The surface we are looking at has a long helix on one side, another helix and some strand and loop on the other, and hydrophobic side chains among its polar ones. It belongs to a Shewanella protein of the Tir chaperone (CesT) family, and our binder is a nanobody.

Here is the target: MKNKKFTLLMMEFTQLVQGSSLLLDENHALLCDFDEMSCRIEDGVRVGLNDSILIMISMGGGPFQSEVALRINADFSLSSDGYIAQFQSEEYFFVRGIPLPEHPQALLKTLSNTLDIAKTLKQELSLHVAN

And here is the starting nanobody: QVQLQESGGGLVQAGGSLRLSCAVSGITPGDYDAYWYRQAPGKQRELVAIITIRDLKWYADSAKGRFTISRDNTKNTVYLQMDNLKPEDTAVYYCNAAVGDDFYWGQGTQVTVSS

In silico complex, binder last:
């Protein structure tokens, strides 16, 4: 189901960044890469979040402990308003649902902040691999 | 008061290099995301590069492999190293910083690449 507000924002964002790497995929998600970190931006409607987007940052499948991820999720100073999750693969994601940004620069700022949080969390997970 | 001042633009032959600097004052070093934009005559302003607070970097397809964004927090300065310049890189280049909900812009520096 297409969300006109989301689609228009993604079109404006793609024009701003001139990014072929920011194309919508078949599931209406925008894919992008910042250095070693891959991100997806999806319309929140897919998971019942109206007028929202989901940002999902890949943190890889490393030798992370899911118990540590659960403790990080409970620590709001680390995870903020997002959470670490696994879906159907062994890959860990940092997931954040936010209100649909009003314009592309607001999306850029939110994306940059989310990527920085995910980088910090990946470092925290890496510190707690099994001895 | 927040101020961003670009420098390092100029005229250069195709294949040449330039290093743009963005001197930042009024913002704590390392506490802002930084962006380089450019705008050619008759075109919309476009994003060229991003560096986040934690030094994650993004580049537009037109810049990948040729441009490098960096920062020096001891000088509170953001850089754009531009190598293998092409005539289509001719534009006014703008530095931009994001702090909280605010965005701050420099006045721009002209880059002209002759064929």
């Amino acid at each position: 189901m297409k969300n006109k507000k989301f689609t228009l924002l993604m079109m404006e964002f793609t024009q701003l960044v001139q990014g072929s790497s920011l194309l919508l995929d078949e599931n209406h998600a925008l894919l992008c890469d910042f250095d070693e970190m891959s991100c997806r931006i999806e319309d929140g409607v897919r998971v019942g979040l109206n007028d929202s987007i989901l940002i999902m940052i890949s943190m890889g499948g490393g030798p992370f402990q899911s118990e540590v991820a659960l403790r990080i999720n409970a620590d709001f100073s680390l995870s903020s308003d997002g959470y670490i999750a696994q879906f159907q693969s062994e890959e860990y994601f940092f997931v954040r649902g936010i209100p649909l940004p009003e314009h592309p620069q607001a999306l850029l700022k939110t994306l940059s902040n989310t990527l920085d949080i995910a980088k910090t969390l990946k470092q925290e997970l890496s510190l707690h691999v099994a001895n | 008061q927040v101020q961003l001042q670009e420098s390092g633009g100029g005229l250069v032959q195709a294949g040449g290099s330039l290093r743009l600097s963005c001197a930042v004052s009024g913002i704590t070093p390392g506490d802002y995301d930084a962006y380089w934009y450019r705008q050619a005559p008759g075109k919309q302003r476009e994003l060229v590069a991003i560096i986040t607070i934690r030094d994650l970097k993004w580049y537009a397809d037109s810049a990948k492999g040729r441009f490098t964004i960096s920062r020096d927090n001891t000088k509170n300065t953001v850089y754009l190293q531009m190598d293998n310049l092409k005539p289509e890189d001719t534009a006014v280049y703008y530095c931009n910083a994001a702090v909280g909900d605010d965005f701050y812009w420099g006045q721009g520096t002209q880059v002209t690449v002759s064929s």

Every structure and binding outcome here is computed rather than measured. Numbering runs sequentially along each chain, with no antibody scheme.

We begin with I to Y at position 53 and W to I at position 58, both in CDR2. Predicted binding suffers against the start. Position 53 loses its backbone hydrogen bond to target D116, while position 58 keeps target F34 but trades V17 for S112. Either change could be responsible.

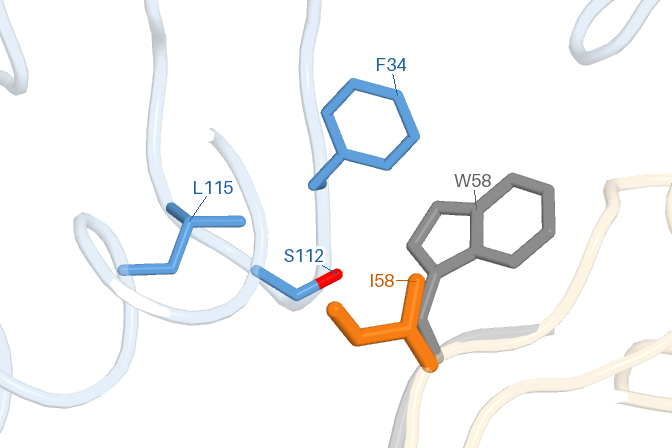
W to I at position 58 near target F34, S112 and L115, with the old side chain overlaid in gray, the new in orange and target residues in blue. Here and below, any dashes link polar atoms that lie close in one sampled model; the discussion ignores those that don't recur across predictions.

Next is I to P at position 50, in CDR2. The prediction places it below the best design so far, still the start. Isoleucine rests against target F34, whereas proline finds no lasting contact, which may explain the drop.

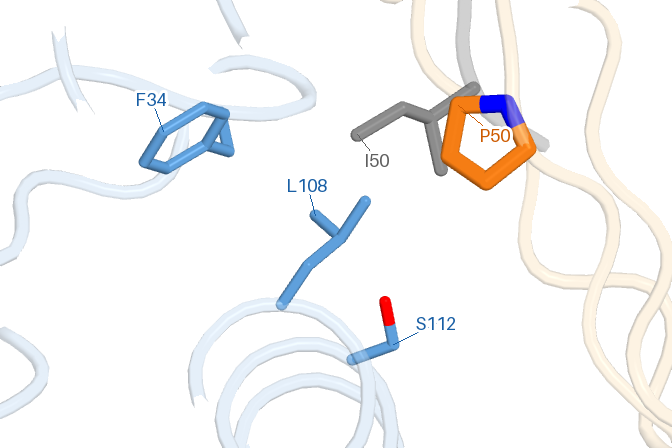
I to P at position 50, with target F34, L108 and S112.

With L to F at position 56, in CDR2, the nanobody is expected to bind worse. Leucine touches target M37, L115 and K119. The ring keeps L115 but otherwise meets D35 and D116, plausibly poor company for a hydrophobic group.

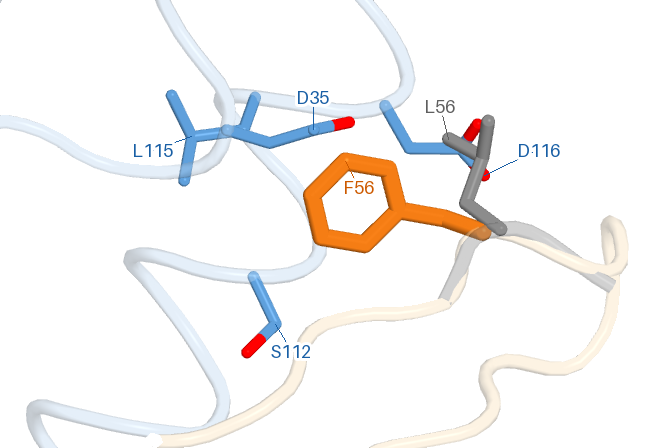
L to F at position 56, overlaid beside target D35, L115 and D116.

Now take R to D at position 54, also in CDR2. Modelled binding suffers badly. Arginine hydrogen-bonds to target T120 and Q123, and its backbone to D116 and K119. Aspartate yields no reliable complex, perhaps because it brings negative charge up to D116.

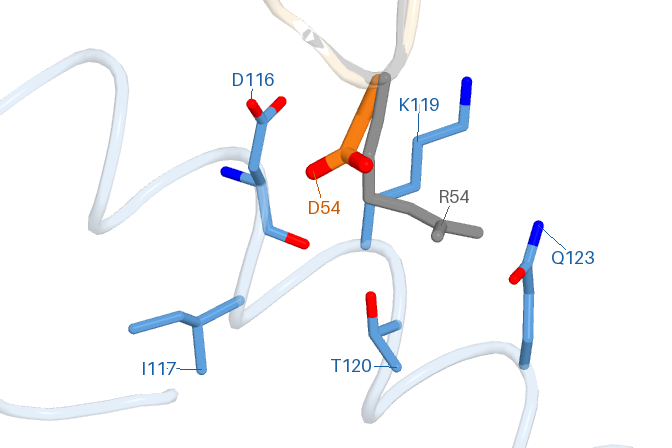
R to D at position 54, laid onto the earlier pose near target D116, K119, T120 and Q123.

R to S at position 54 comes out about level with the best design so far in the prediction. Serine gives up target T120 and Q123, but keeps the backbone bonds and adds its own to D116. The arginine's long reach seems dispensable, though this change is not kept.

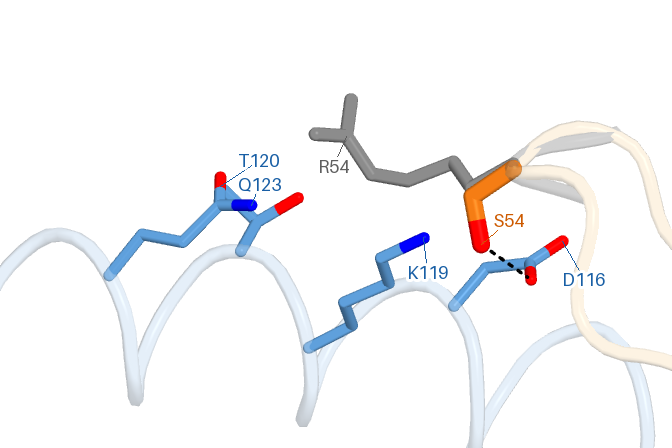
R to S at position 54, with target D116, K119, T120 and Q123.

The design with R to P at position 54 is expected to bind far worse, and no dependable pose emerges. Proline lacks an amide hydrogen and restricts the backbone, so it may disrupt the bonds to target D116 and K119.

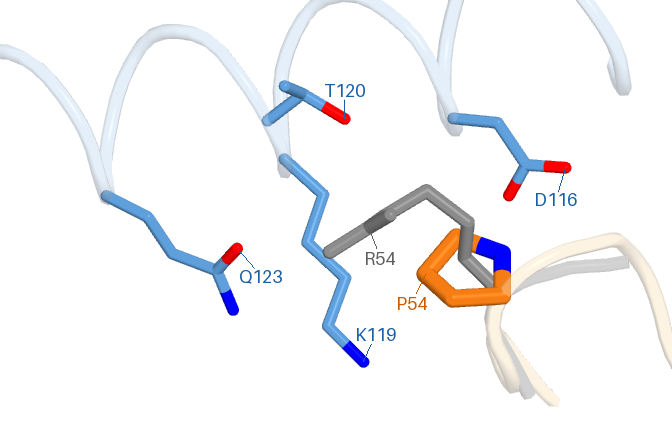
R to P at position 54, laid onto the earlier pose near target D116 and K119.

With I to N at position 53, predicted binding suffers. The backbone bond to target D116 survives, though the neighbouring binder R54 loses its bond to target Q123. The contacts at position 53 itself don't explain the result.

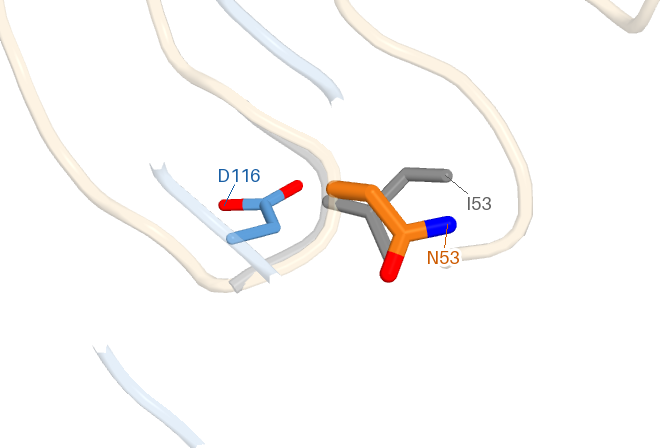
I to N at position 53, beside target D116.

For R to Y at position 54, the calculation puts us below the best design so far. Tyrosine still leans on target D116, but the position's hydrogen bonds disappear and the nanobody shifts. The bulky ring may be hard to accommodate.

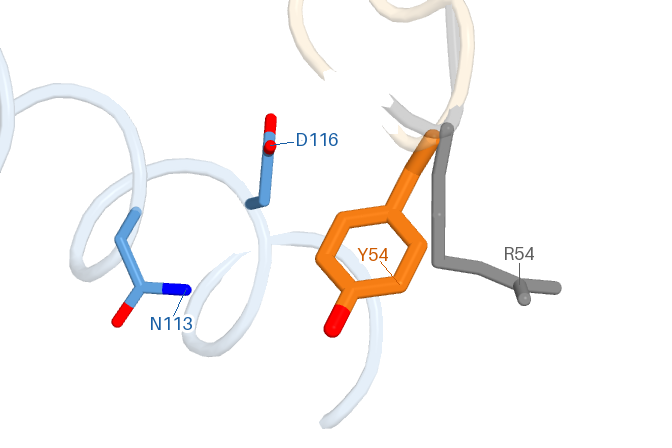
R to Y at position 54, overlaid near target N113 and D116.

Combine Y to F at position 35, in CDR1, with T to R at position 52, in CDR2, and we expect far worse binding. Originally the tyrosine touches target L108, while the threonine sits against S112 and hydrogen-bonds to D116. The new complex is too uncertain to read, and we cannot separate the changes.

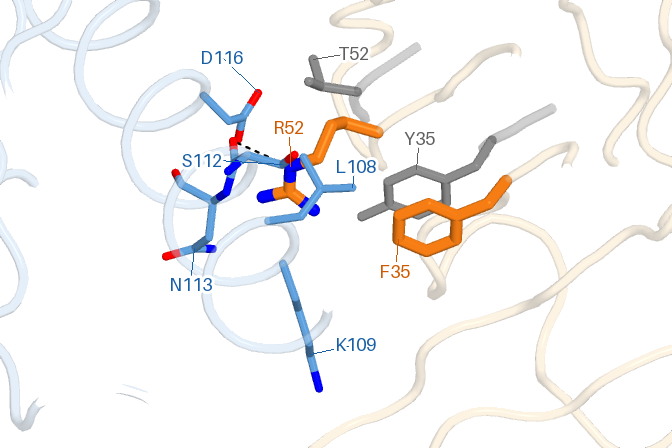
T to R at position 52 and Y to F at position 35, with target L108, S112 and D116.

As for G to E at position 100, in CDR3, predicted binding is essentially unaffected. The backbone bond to target K109 persists, and the new acid forms no salt bridge with it. Glycine stays.

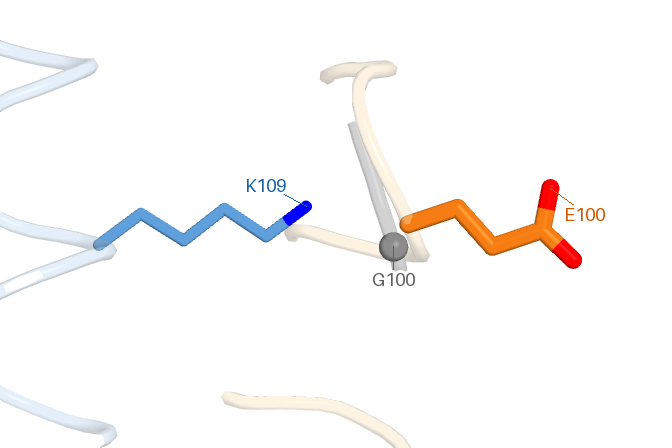
G to E at position 100, beside target K109.

T to R at position 52 returns, now with F to Q at position 103, in CDR3. The prediction falls far below the best design so far. Phenylalanine lay against target Q105 and K109, but this design cannot be placed reliably. Both designs with arginine at 52 fare alike, suggesting crowding against the helix, although neither isolates it.

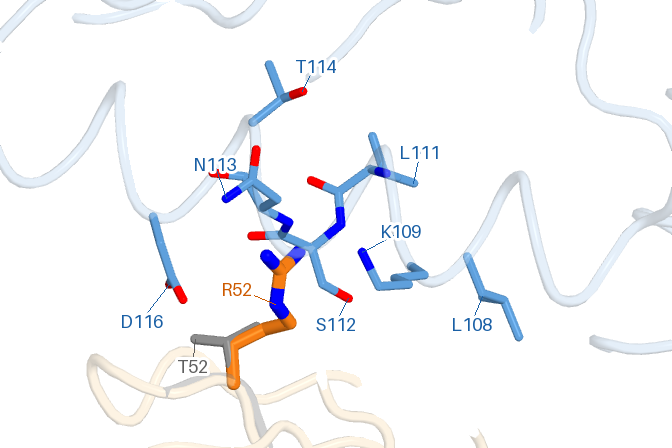
T to R at position 52, laid onto the earlier pose near target S112, N113 and D116.

The design with K to N at position 57, in CDR2, is expected to bind about equally. Lysine's backbone bonds to target D35 go, and asparagine only grazes F34 and D35. Gains elsewhere, including a bond from binder Y35 to target S112, may compensate. Lysine stays.

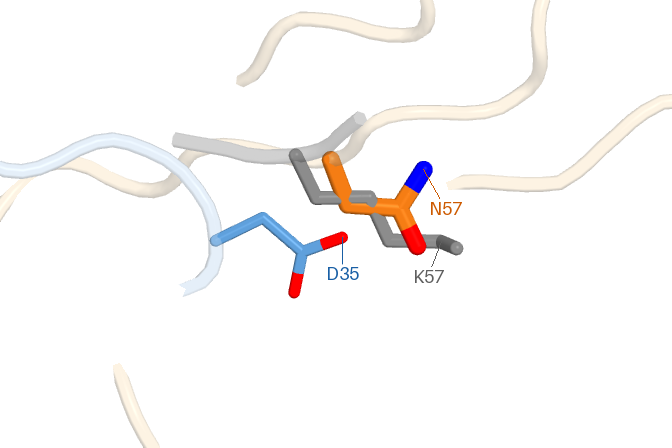
K to N at position 57, beside target D35.

With W to F at position 58, computed binding suffers. The smaller ring keeps target F34 and picks up D35 and L115, but loses V17, as isoleucine did. Spanning V17 and F34 may take tryptophan's breadth.

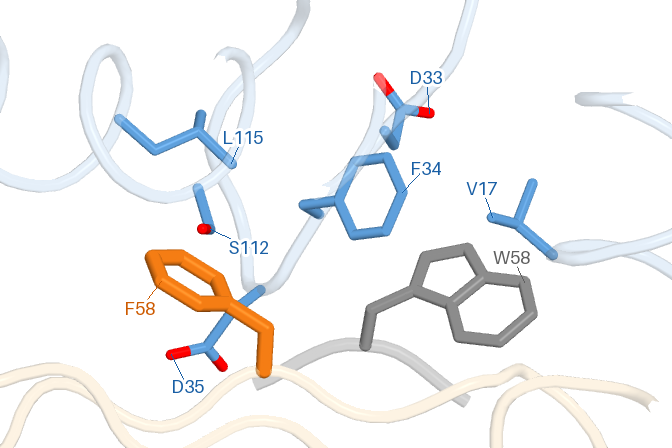
W to F at position 58, with target V17, F34, D35 and L115.

D to R at position 33, in CDR1, is predicted to fall below the best design so far. The binder's aspartate sat close to the like charge of target D116. Arginine removes that repulsion and touches target K109 and S112, so the loss is not obvious from the contacts. Perhaps it introduces a new repulsion with K109.

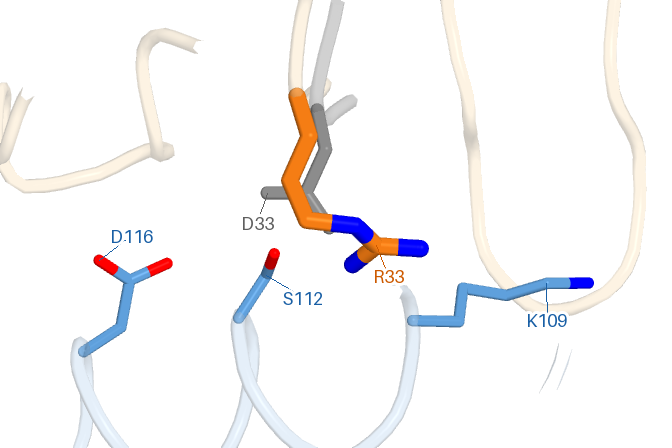
D to R at position 33, with target K109, S112 and D116.

The design with R to L at position 54 is expected to bind better, and becomes the best design so far. Leucine drops the bonds to target T120 and Q123, but still lies against D116 and keeps the backbone bonds to D116 and K119. Serine kept those too, so the contacts don't explain leucine's advantage.

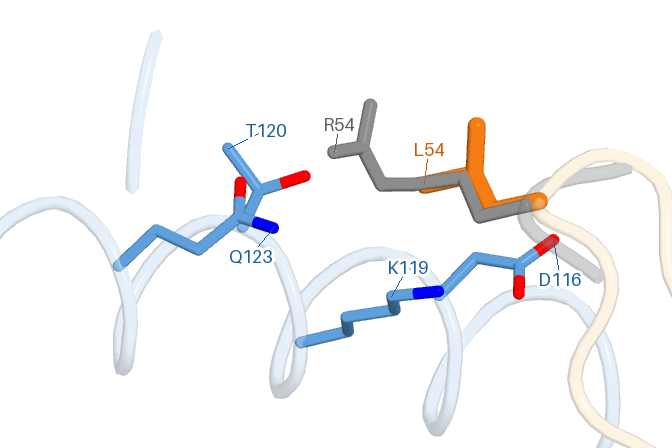
R to L at position 54, with target D116, K119, T120 and Q123.

On that background comes D to W at position 33. Predicted binding improves, and this change is carried forward too. In place of an acid near target D116, tryptophan donates a hydrogen bond to it and lies across K109, S112 and N113. A broad, neutral ring plausibly suits a stretch bearing both charges. Binder Y35 also gains a bond to target S112.

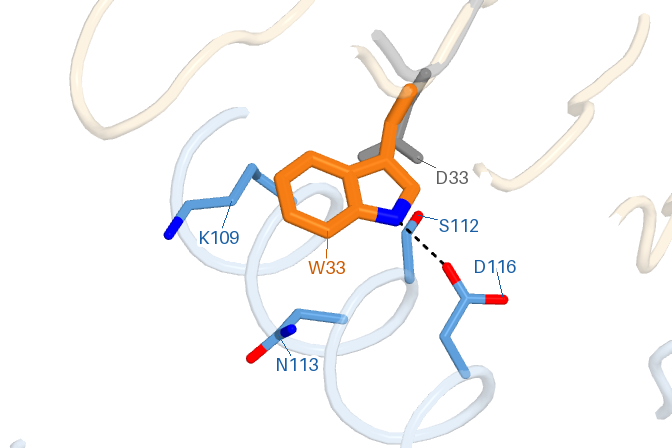
D to W at position 33, with target K109, S112, N113 and D116.

Add I to L at position 50 and L to I at position 56, and the prediction rises above the best design so far, so both are kept. Position 50 retains target F34 and lets go of L108. Position 56 adds target F34 to M37, L115 and K119, while binder W58 gains target Q18 and L22. The different branching may fit better around F34, but neither change can take the credit alone.

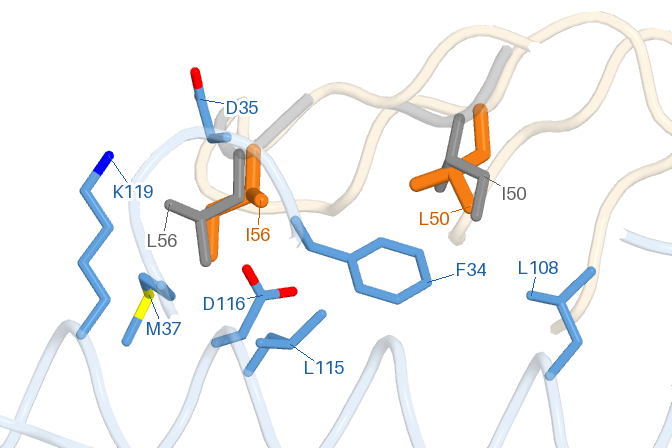
I to L at position 50 and L to I at position 56, with target F34, M37, L108, L115 and K119.

The best design overall carries W33, L50, L54 and I56, and is predicted to bind far better than the start, with a confidently modelled interface.

Here is its sequence: QVQLQESGGGLVQAGGSLRLSCAVSGITPGDYWAYWYRQAPGKQRELVALITILDIKWYADSAKGRFTISRDNTKNTVYLQMDNLKPEDTAVYYCNAAVGDDFYWGQGTQVTVSS

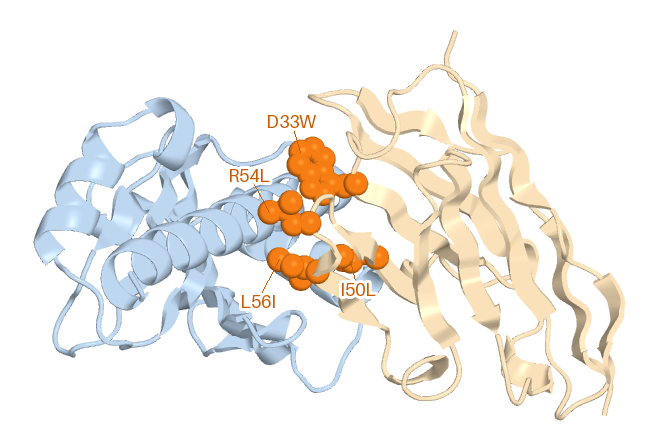
The whole final complex, with the target pale blue, the binder pale orange and side chains that differ from the start as orange spheres.

So what does this target want? Around its F34, the predictions favor branched hydrophobic side chains at binder positions 50 and 56, with tryptophan at 58 reaching across to target V17. Around its D116, they favor tryptophan at binder position 33, the original threonine and isoleucine at 52 and 53, and leucine at 54 with its backbone bonds intact. Binder Y37 and L47 cover target L16 and V17, while CDR3 meets target K109, including a salt bridge from binder D101.

The predictions discourage proline at binder positions 50 and 54, aspartate or tyrosine at 54, asparagine at 53, phenylalanine at 56, a smaller side chain at 58, and arginine at 33 and probably at 52.